The target was a bacterial DUF503 domain-containing protein.

Target sequence: MFFTVVEFELGIPGSKTLKDKRKVVLSVITRLKSRYNIAIAEERKDERAERARFYFVTLNSSERELDSTLSKIEDYLSNLPNAVLLSYQRESMLIEEF

Starting nanobody, numbered sequentially along the chain: QVQLVESGGGSVQAGGSLRLSCAASGSTSNILLMGWFRQAPGKEREGVAALITKVGVTYYANSVKGRFTVSLDNAKNTVYLQMNSLKPEDTALYYCAAKLSTGDSRYFTMADLYWGQGTQVTVSA

A model of the two together, with the target as the first chain:
């Protein structure tokens, strides 16, 4: 069992207000939660309208399943029409008892 | 450097409750994850619950889902484990652990964690 934390950051070109940013944030969170068994949230302390930072966690039974899931999510984020993927970093722990 | 101090362990009858606390001090702004592990005699240390400190996302071992709740007091840098409906199989030494964000590690292990001293939980039938 792999316990994985992913941190990613989006740039949101043309976003001028926190309301503009919130629309993109909610769209991304909703889409990822609908397609993947993950727990995800935005870091709300960042008040920049043009940037959003996210954390998500996932459990995977195998390294192959983990790598496939994380690659699919990264591909989705990299192809967003109204945001730019600025960073995508992962840390995984192999856990026998979670 | 981070130091972790646990409290709240003790003895209780099956069906009872206990609340564990873990206070973090030192370089706490870089903490990515805080969690609880446990070790029963003759067994390996296992994960119980974890919390991502920046966003409040939680995970639980299947054996404790619905009975245990992990929470964080950001102002005190203290994580709690509320343990309800305790069973004899929950008897173990409970450890608080913290993972600092490194930014350049693909994998981490239990050796990469900061650990508290442990607090004993004993549940009698």
């Amino acid at each position: 069992m792999f316990f994985t934390v992913v941190e990613f950051e989006l740039g949101i070109p043309g976003s001028k207000t926190l309301k503009d940013k919130r629309k993109v944030v909610l769209s991304v969170i909703t889409r990822l939660k609908s397609r993947y068994n993950i727990a995800i949230a935005e870091e709300r302390k960042d008040e920049r309208a043009e940037r959003a930072r996210f954390y998500f966690v996932t459990l995977n039974s195998s390294e192959r399943e983990l790598d496939s899931t994380l690659s699919k999510i990264e591909d989705y984020l990299s192809n967003l029409p109204n945001a730019v993927l600025l960073s995508y970093q992962r840390e995984s722990m192999l856990i026998e008892e979670f | 450097q981070v130091q972790l101090v646990e409290s709240g362990g003790g003895s209780v009858q099956a069906g009872g409750s206990l609340r564990l606390s873990c206070a973090a001090s030192g370089s706490t702004s870089n903490i990515l994850l805080m969690g609880w592990f446990r070790q029963a005699p003759g067994k390996e240390r296992e994960g119980v619950a974890a919390l991502i400190t920046k966003v409040g996302v939680t995970y639980y071992a299947n054996s404790v889902k619905g009975r245990f709740t992990v929470s964080l007091d950001n102002a005190k840098n203290t994580v709690y484990l509320q343990m309800n409906s305790l069973k004899p199989e929950d008897t173990a030494l409970y450890y608080c652990a913290a993972k600092l964000s490194t930014g350049d590690s693909r994998y981490f292990t239990m050796a990469d964690l900061y650990w508290g001293q442990g607090t004993q939980v004993t549940v009698s039938a």

Every structure and outcome here reflects how a prediction model saw the interface, and none was measured in a laboratory.

## Variant 1: Positions 32, 100 and 103

Let's begin with Leu32→Arg in the binder's CDR1, plus Leu100→Gln and Gly103→Ala in CDR3. Predicted binding was weaker than for the starting design, our baseline. Leu32 had rested against target Val5 and Tyr55, while Leu100 grazed target Glu91 and the Gly103 backbone hydrogen-bonded to it. The variant could not be placed reliably. A charge on that hydrophobic patch was a plausible cause, though any of the three changes could have contributed.

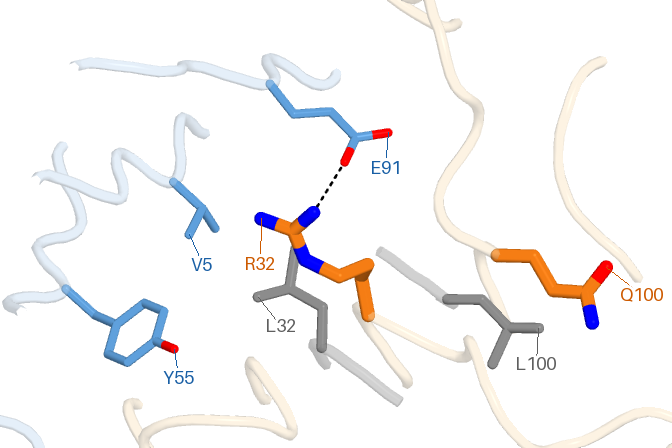
Leu32→Arg and Leu100→Gln are shown with old side chains in gray, new ones in orange, and target Val5, Tyr55 and Glu91 in blue. In every panel, a dashed line is a polar contact in that particular model; only those that persist from model to model count as bonds in the text.

## Variant 2: Position 59

Tyr59→Gly, in CDR2, ranked lower than the baseline. The tyrosine had lain against target Phe3, Val57 and Leu59, and without it no convincing complex emerged. Glycine probably left those hydrophobic residues uncovered and may also have loosened the binder's backbone.

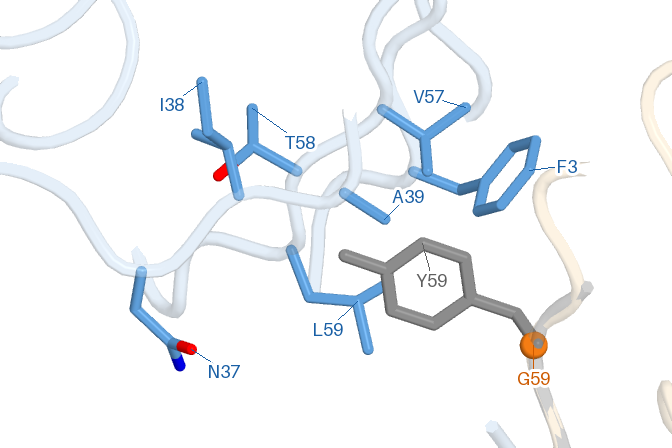
Tyr59→Gly is overlaid on the earlier pose, near target Phe3, Val57 and Leu59.

## Variant 3: Positions 32 and 108

With Leu32→Tyr in CDR1 and Phe108→Leu in CDR3, predicted affinity decreased. Phe108 had packed along target Glu91, Ser92 and Met93, pairing its backbone with that of Ser92. The new binding mode was uncertain. Leucine may have covered that strand less well, or tyrosine may have crowded target Val5 and Tyr55.

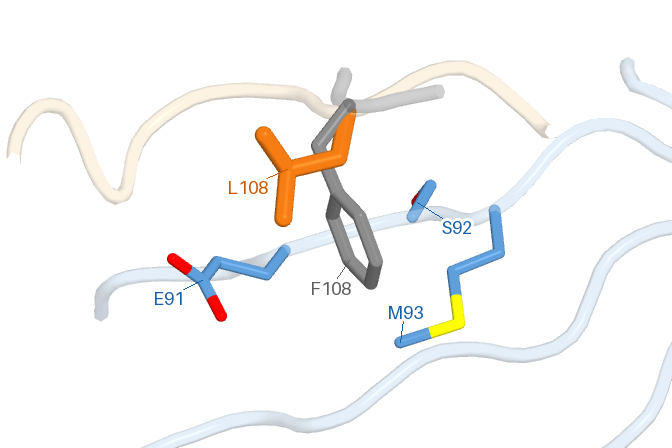
Phe108→Leu appears beside target Glu91, Ser92 and Met93.

## Variant 4: Position 50

Ala50→Ser, in CDR2, left predicted binding about the same and was not kept. Both side chains touched target Phe98, so this small site seemed to accept a hydroxyl without benefiting from it.

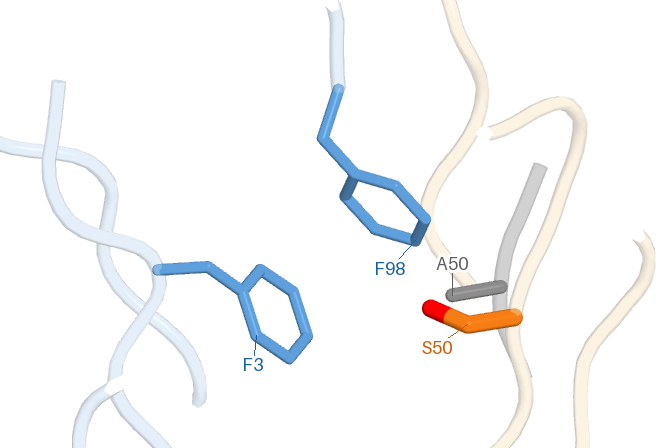
Ala50→Ser is shown with target Phe3 and Phe98.

## Variant 5: Position 52

Staying in CDR2, Ile52→Glu was predicted to bind more weakly. Isoleucine had made a hydrophobic contact with target Val5, whereas the glutamate variant had no dependable pose. Taking a carboxylate out of water is costly, and a valine neighbor would presumably have offered nothing in return.

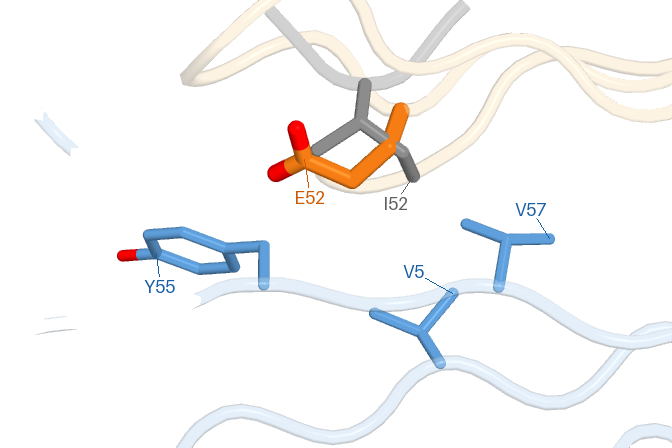
Ile52→Glu is drawn with target Val5, Tyr55 and Val57.

## Variant 6: Position 106

Arg106→Lys, in CDR3, ranked about level with the baseline and was set aside. The arginine's salt bridge to target Asp67 disappeared. Lysine kept the backbone hydrogen bond to target Ser92 and still lay against the similarly charged target Arg90. That suggested the salt bridge had contributed little.

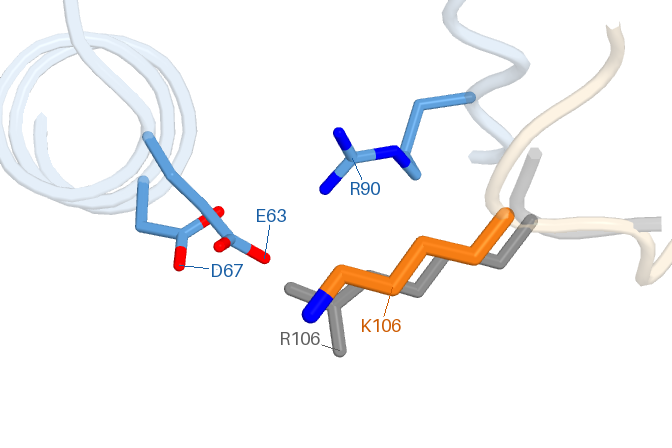
Arg106→Lys appears with target Glu63, Asp67 and Arg90.

## Variant 7: Positions 55 and 102

Pairing Val55→Ile in CDR2 with Thr102→Lys in CDR3 made little difference to predicted affinity, so the baseline stood. Isoleucine preserved valine's packing against target Ala41 and Tyr55. Lysine lost threonine's hydrogen bonds to target Glu91 and only brushed it, despite their opposite charges. Either those bonds were dispensable or the two changes offset each other.

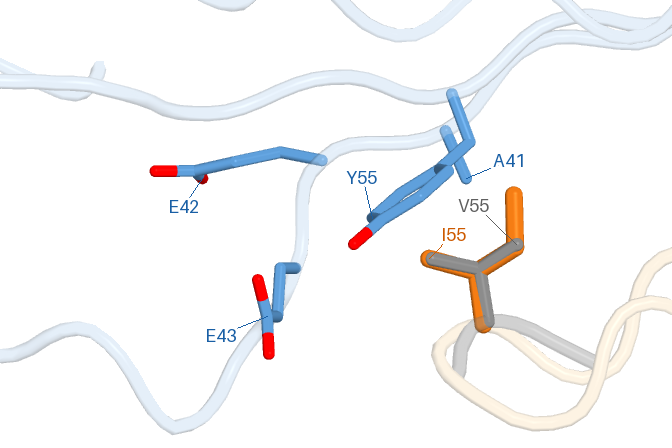
Val55→Ile is shown near target Ala41, Glu43 and Tyr55.

## Variant 8: Position 55

At the same CDR2 site, Val55→Glu was inferior by the score. Valine had sat against target Ala41 and Tyr55, but with glutamate the model found no trustworthy arrangement. Compare that with isoleucine: the site appeared to prefer a hydrophobic side chain, and nearby target Glu43 may have made an acid especially unwelcome.

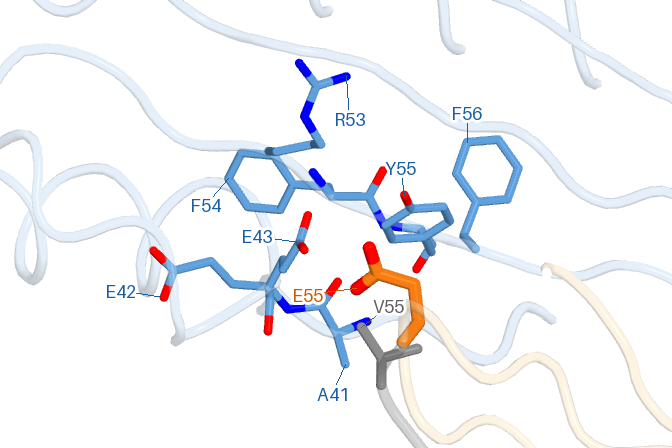
Val55→Glu is overlaid on the earlier pose, beside target Ala41, Glu42, Glu43 and Tyr55.

## Variant 9: Positions 54, 105 and 108

Next came Lys54→Ile in CDR2 with Ser105→Asp and Phe108→Asn in CDR3, and predicted binding weakened. Lys54 had leaned on target Tyr55, Ser105 had skimmed target Arg90 and Glu91, and Phe108 had covered target Glu91 through Met93. No reliable pose remained. Both variants that replaced Phe108 ranked lower, hinting that its ring mattered, although neither isolated it.

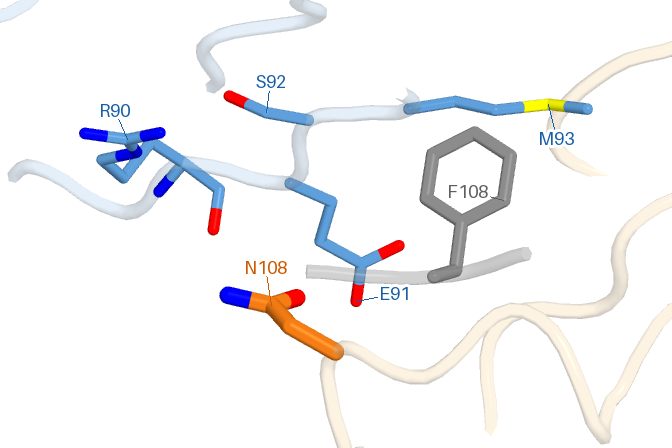
Phe108→Asn is overlaid on the earlier pose, along target Arg90 through Met93.

## Variant 10: Position 104

Asp104→Ser, in CDR3, ranked higher and became the new baseline. Aspartate had made no steady contact, and serine only grazed target Gln89, Arg90 and Glu91.

But look at its neighbors. Binder Ser105 now hydrogen-bonded to target Gln89 and the backbone of Arg90, and binder Arg106 also paired with that backbone. Removing a negative charge near target Glu91 may have let the loop settle along the strand.

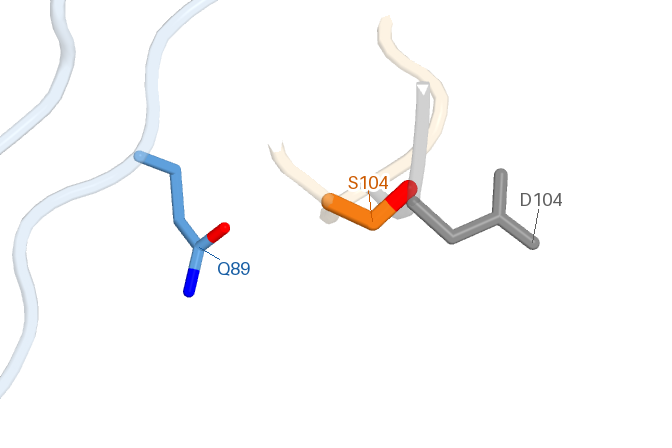
Asp104→Ser is drawn beside target Gln89.

## Variant 11: Positions 54, 102 and 105

The combination of Lys54→Arg in CDR2 with Thr102→Ser and Ser105→Gly in CDR3 lowered predicted affinity. Arg54 kept the packing against target Tyr55, adding a hydrogen bond to it and a salt bridge to target Glu43. However, Ser102 held target Glu91 only through its backbone, and Gly105 lost the hydrogen bonds to target Gln89 and Arg90. Binder Arg106 also lost its backbone pairing with target Arg90. The losses along the strand seemed to outweigh the gains in CDR2.

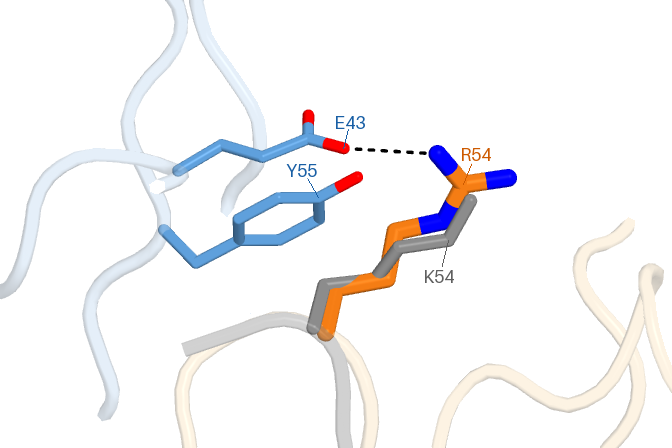
Lys54→Arg appears with target Glu43 and Tyr55.

## Variant 12: Position 105

On its own, Ser105→Arg was predicted to bind more weakly than the baseline. Serine's hydrogen bonds to target Gln89 and Arg90 gave way to glancing contacts with target Arg90 and Glu91. As in the previous variant, binder Arg106 regained its salt bridge to target Asp67, but approached the charge of target Arg90 and lost their backbone bond. A long, positive side chain at 105 apparently disturbed the fit that a compact polar one had supported.

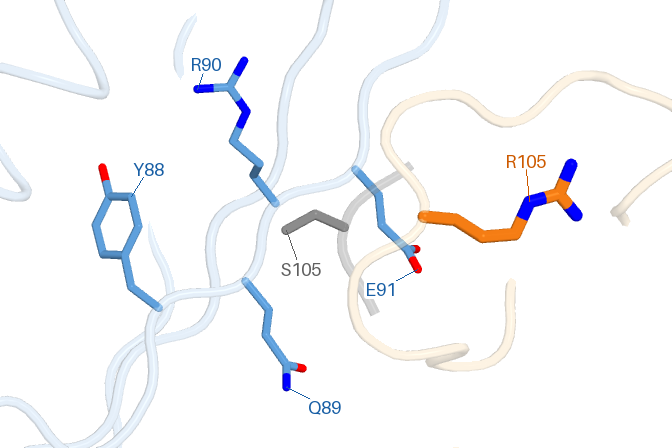
Ser105→Arg is shown along target Tyr88 through Glu91.

## Variant 13: Position 106

One residue along, Arg106→Gly was superior by the score and was carried forward. Glycine gave up the packing against target Glu91 yet kept both backbone hydrogen bonds, to target Arg90 and Ser92. The useful part of this residue therefore seemed to be its backbone. Removing a positive charge near target Arg90 may have helped, though no new contact explained the gain.

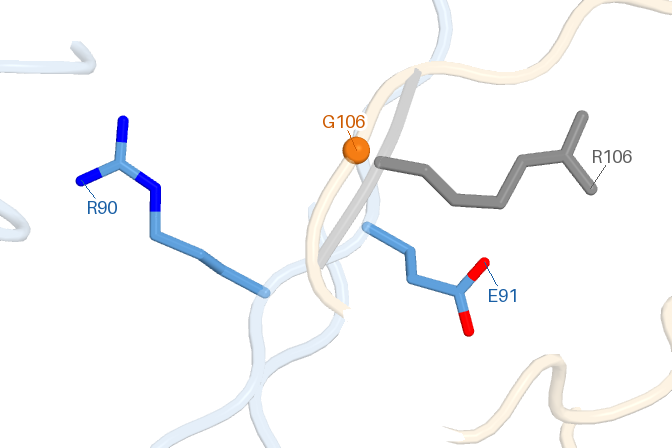
Arg106→Gly is drawn with target Arg90 and Glu91.

## Variant 14: Positions 100 and 110

With Leu100→Phe and Met110→Arg, both in CDR3, predicted affinity increased, and both entered the baseline. Phenylalanine, like leucine, hardly reached target Glu91. Methionine had only brushed target Met93, whereas arginine hydrogen-bonded to the backbone of target Glu97 and Phe98, a job suited to its long reach and many donors.

Elsewhere, binder Tyr107 gained packing against target Glu63, and binder Phe108 against target Phe3. The contacts pointed toward Arg110, but it was not tested alone.

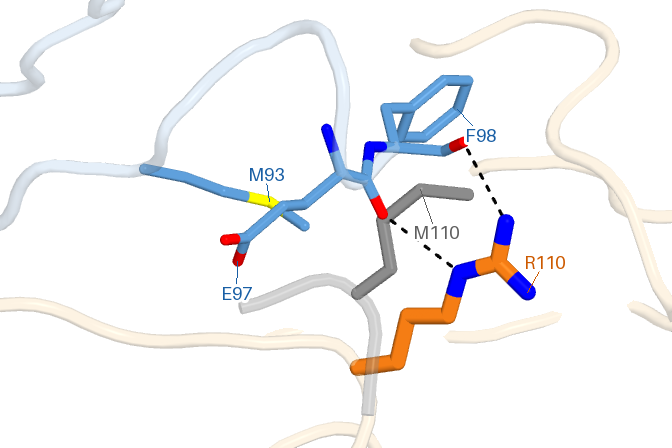
Met110→Arg appears near target Met93, Glu97 and Phe98.

## Variant 15: Positions 100, 105 and 107

Phe100→Leu restored the original residue, alongside Ser105→Asn and Tyr107→Trp. This variant was predicted to bind more tightly and became the baseline. Position 100 still scarcely touched target Glu91, and Asn105 preserved serine's packing against target Arg90 and the hydrogen bond to its backbone.

Tryptophan lost tyrosine's hydrogen bond to target Glu63, but kept the packing with target Phe2, Glu63 and Ser92 and extended it to Met93 and Leu94. The broader ring offered a plausible explanation, although the three changes could not be separated.

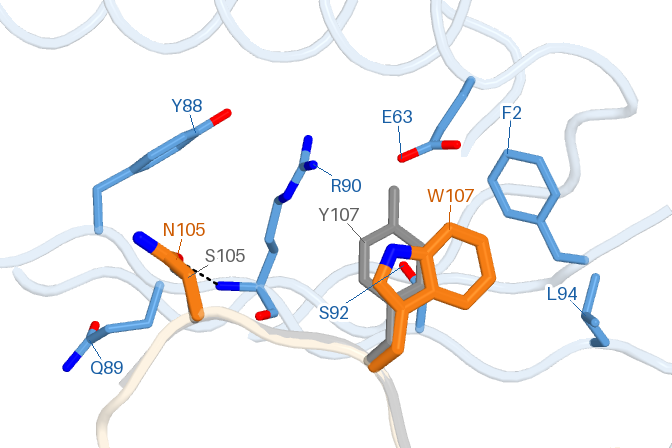
Tyr107→Trp and Ser105→Asn are shown with target Phe2, Glu63, Arg90, Ser92 and Leu94.

## Variant 16: Position 106

After Gly106→Gln, predicted binding was essentially unchanged, so glycine stayed. Glutamine retained the backbone bonds to target Arg90 and Ser92 and added packing against target Glu91. Notice that lysine had matched arginine, and now glutamine matched glycine. That pattern suggested that neutrality mattered more here than small size.

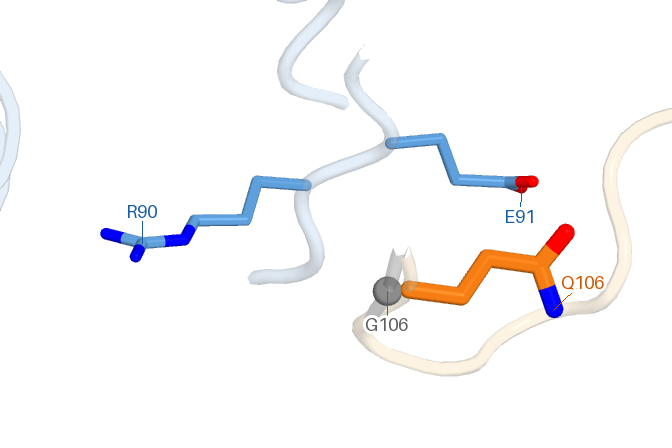
Gly106→Gln is drawn beside target Arg90 and Glu91.

## What the predictions favored

The best design carried Asp104→Ser, Ser105→Asn, Arg106→Gly, Tyr107→Trp and Met110→Arg, all in CDR3. It ranked far higher than the start, and its interface was predicted with confidence.

Final sequence: QVQLVESGGGSVQAGGSLRLSCAASGSTSNILLMGWFRQAPGKEREGVAALITKVGVTYYANSVKGRFTVSLDNAKNTVYLQMNSLKPEDTALYYCAAKLSTGSNGWFTRADLYWGQGTQVTVSA

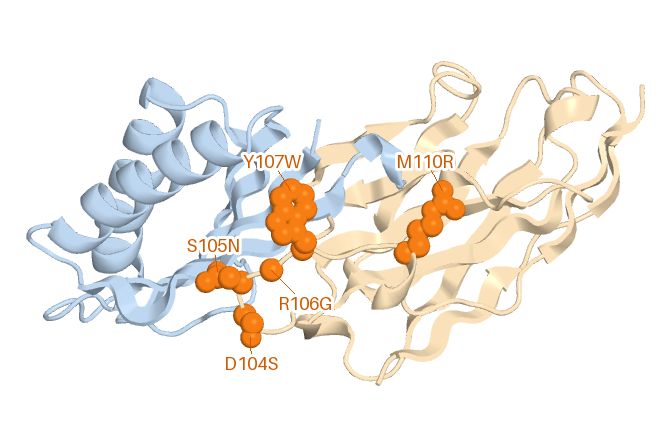
The final complex is shown with the target in pale blue, the binder in pale orange, and side chains that differ from the start as orange spheres.

So what did this target want? The predictions favored a CDR3 lying along the target strand from Gln89 to Leu94, held by backbone hydrogen bonds from binder positions 106 and 108. Around that pairing, they preferred serine over aspartate at 104, a compact, neutral hydrogen-bonding residue at 105, and an uncharged residue at 106. The best binder also had broad aromatic rings at 107 and 108, Lys99 and Thr102 engaging target Glu91, and Arg110 reaching the target's C-terminal backbone.

On the neighboring surface, the predictions favored keeping binder Leu32, Ile52 and Val55 hydrophobic, over the patch around target Val5, Tyr55 and Val57. They also favored retaining binder Tyr59, which ended up against target Ile95 and Phe98.

The things to avoid, by these predictions, were charges on that hydrophobic patch, glycine at 59, arginine at 105 and, less certainly, losing the ring at 108. Extra salt bridges did not appear to make up for losing hydrogen bonds along the target's strand.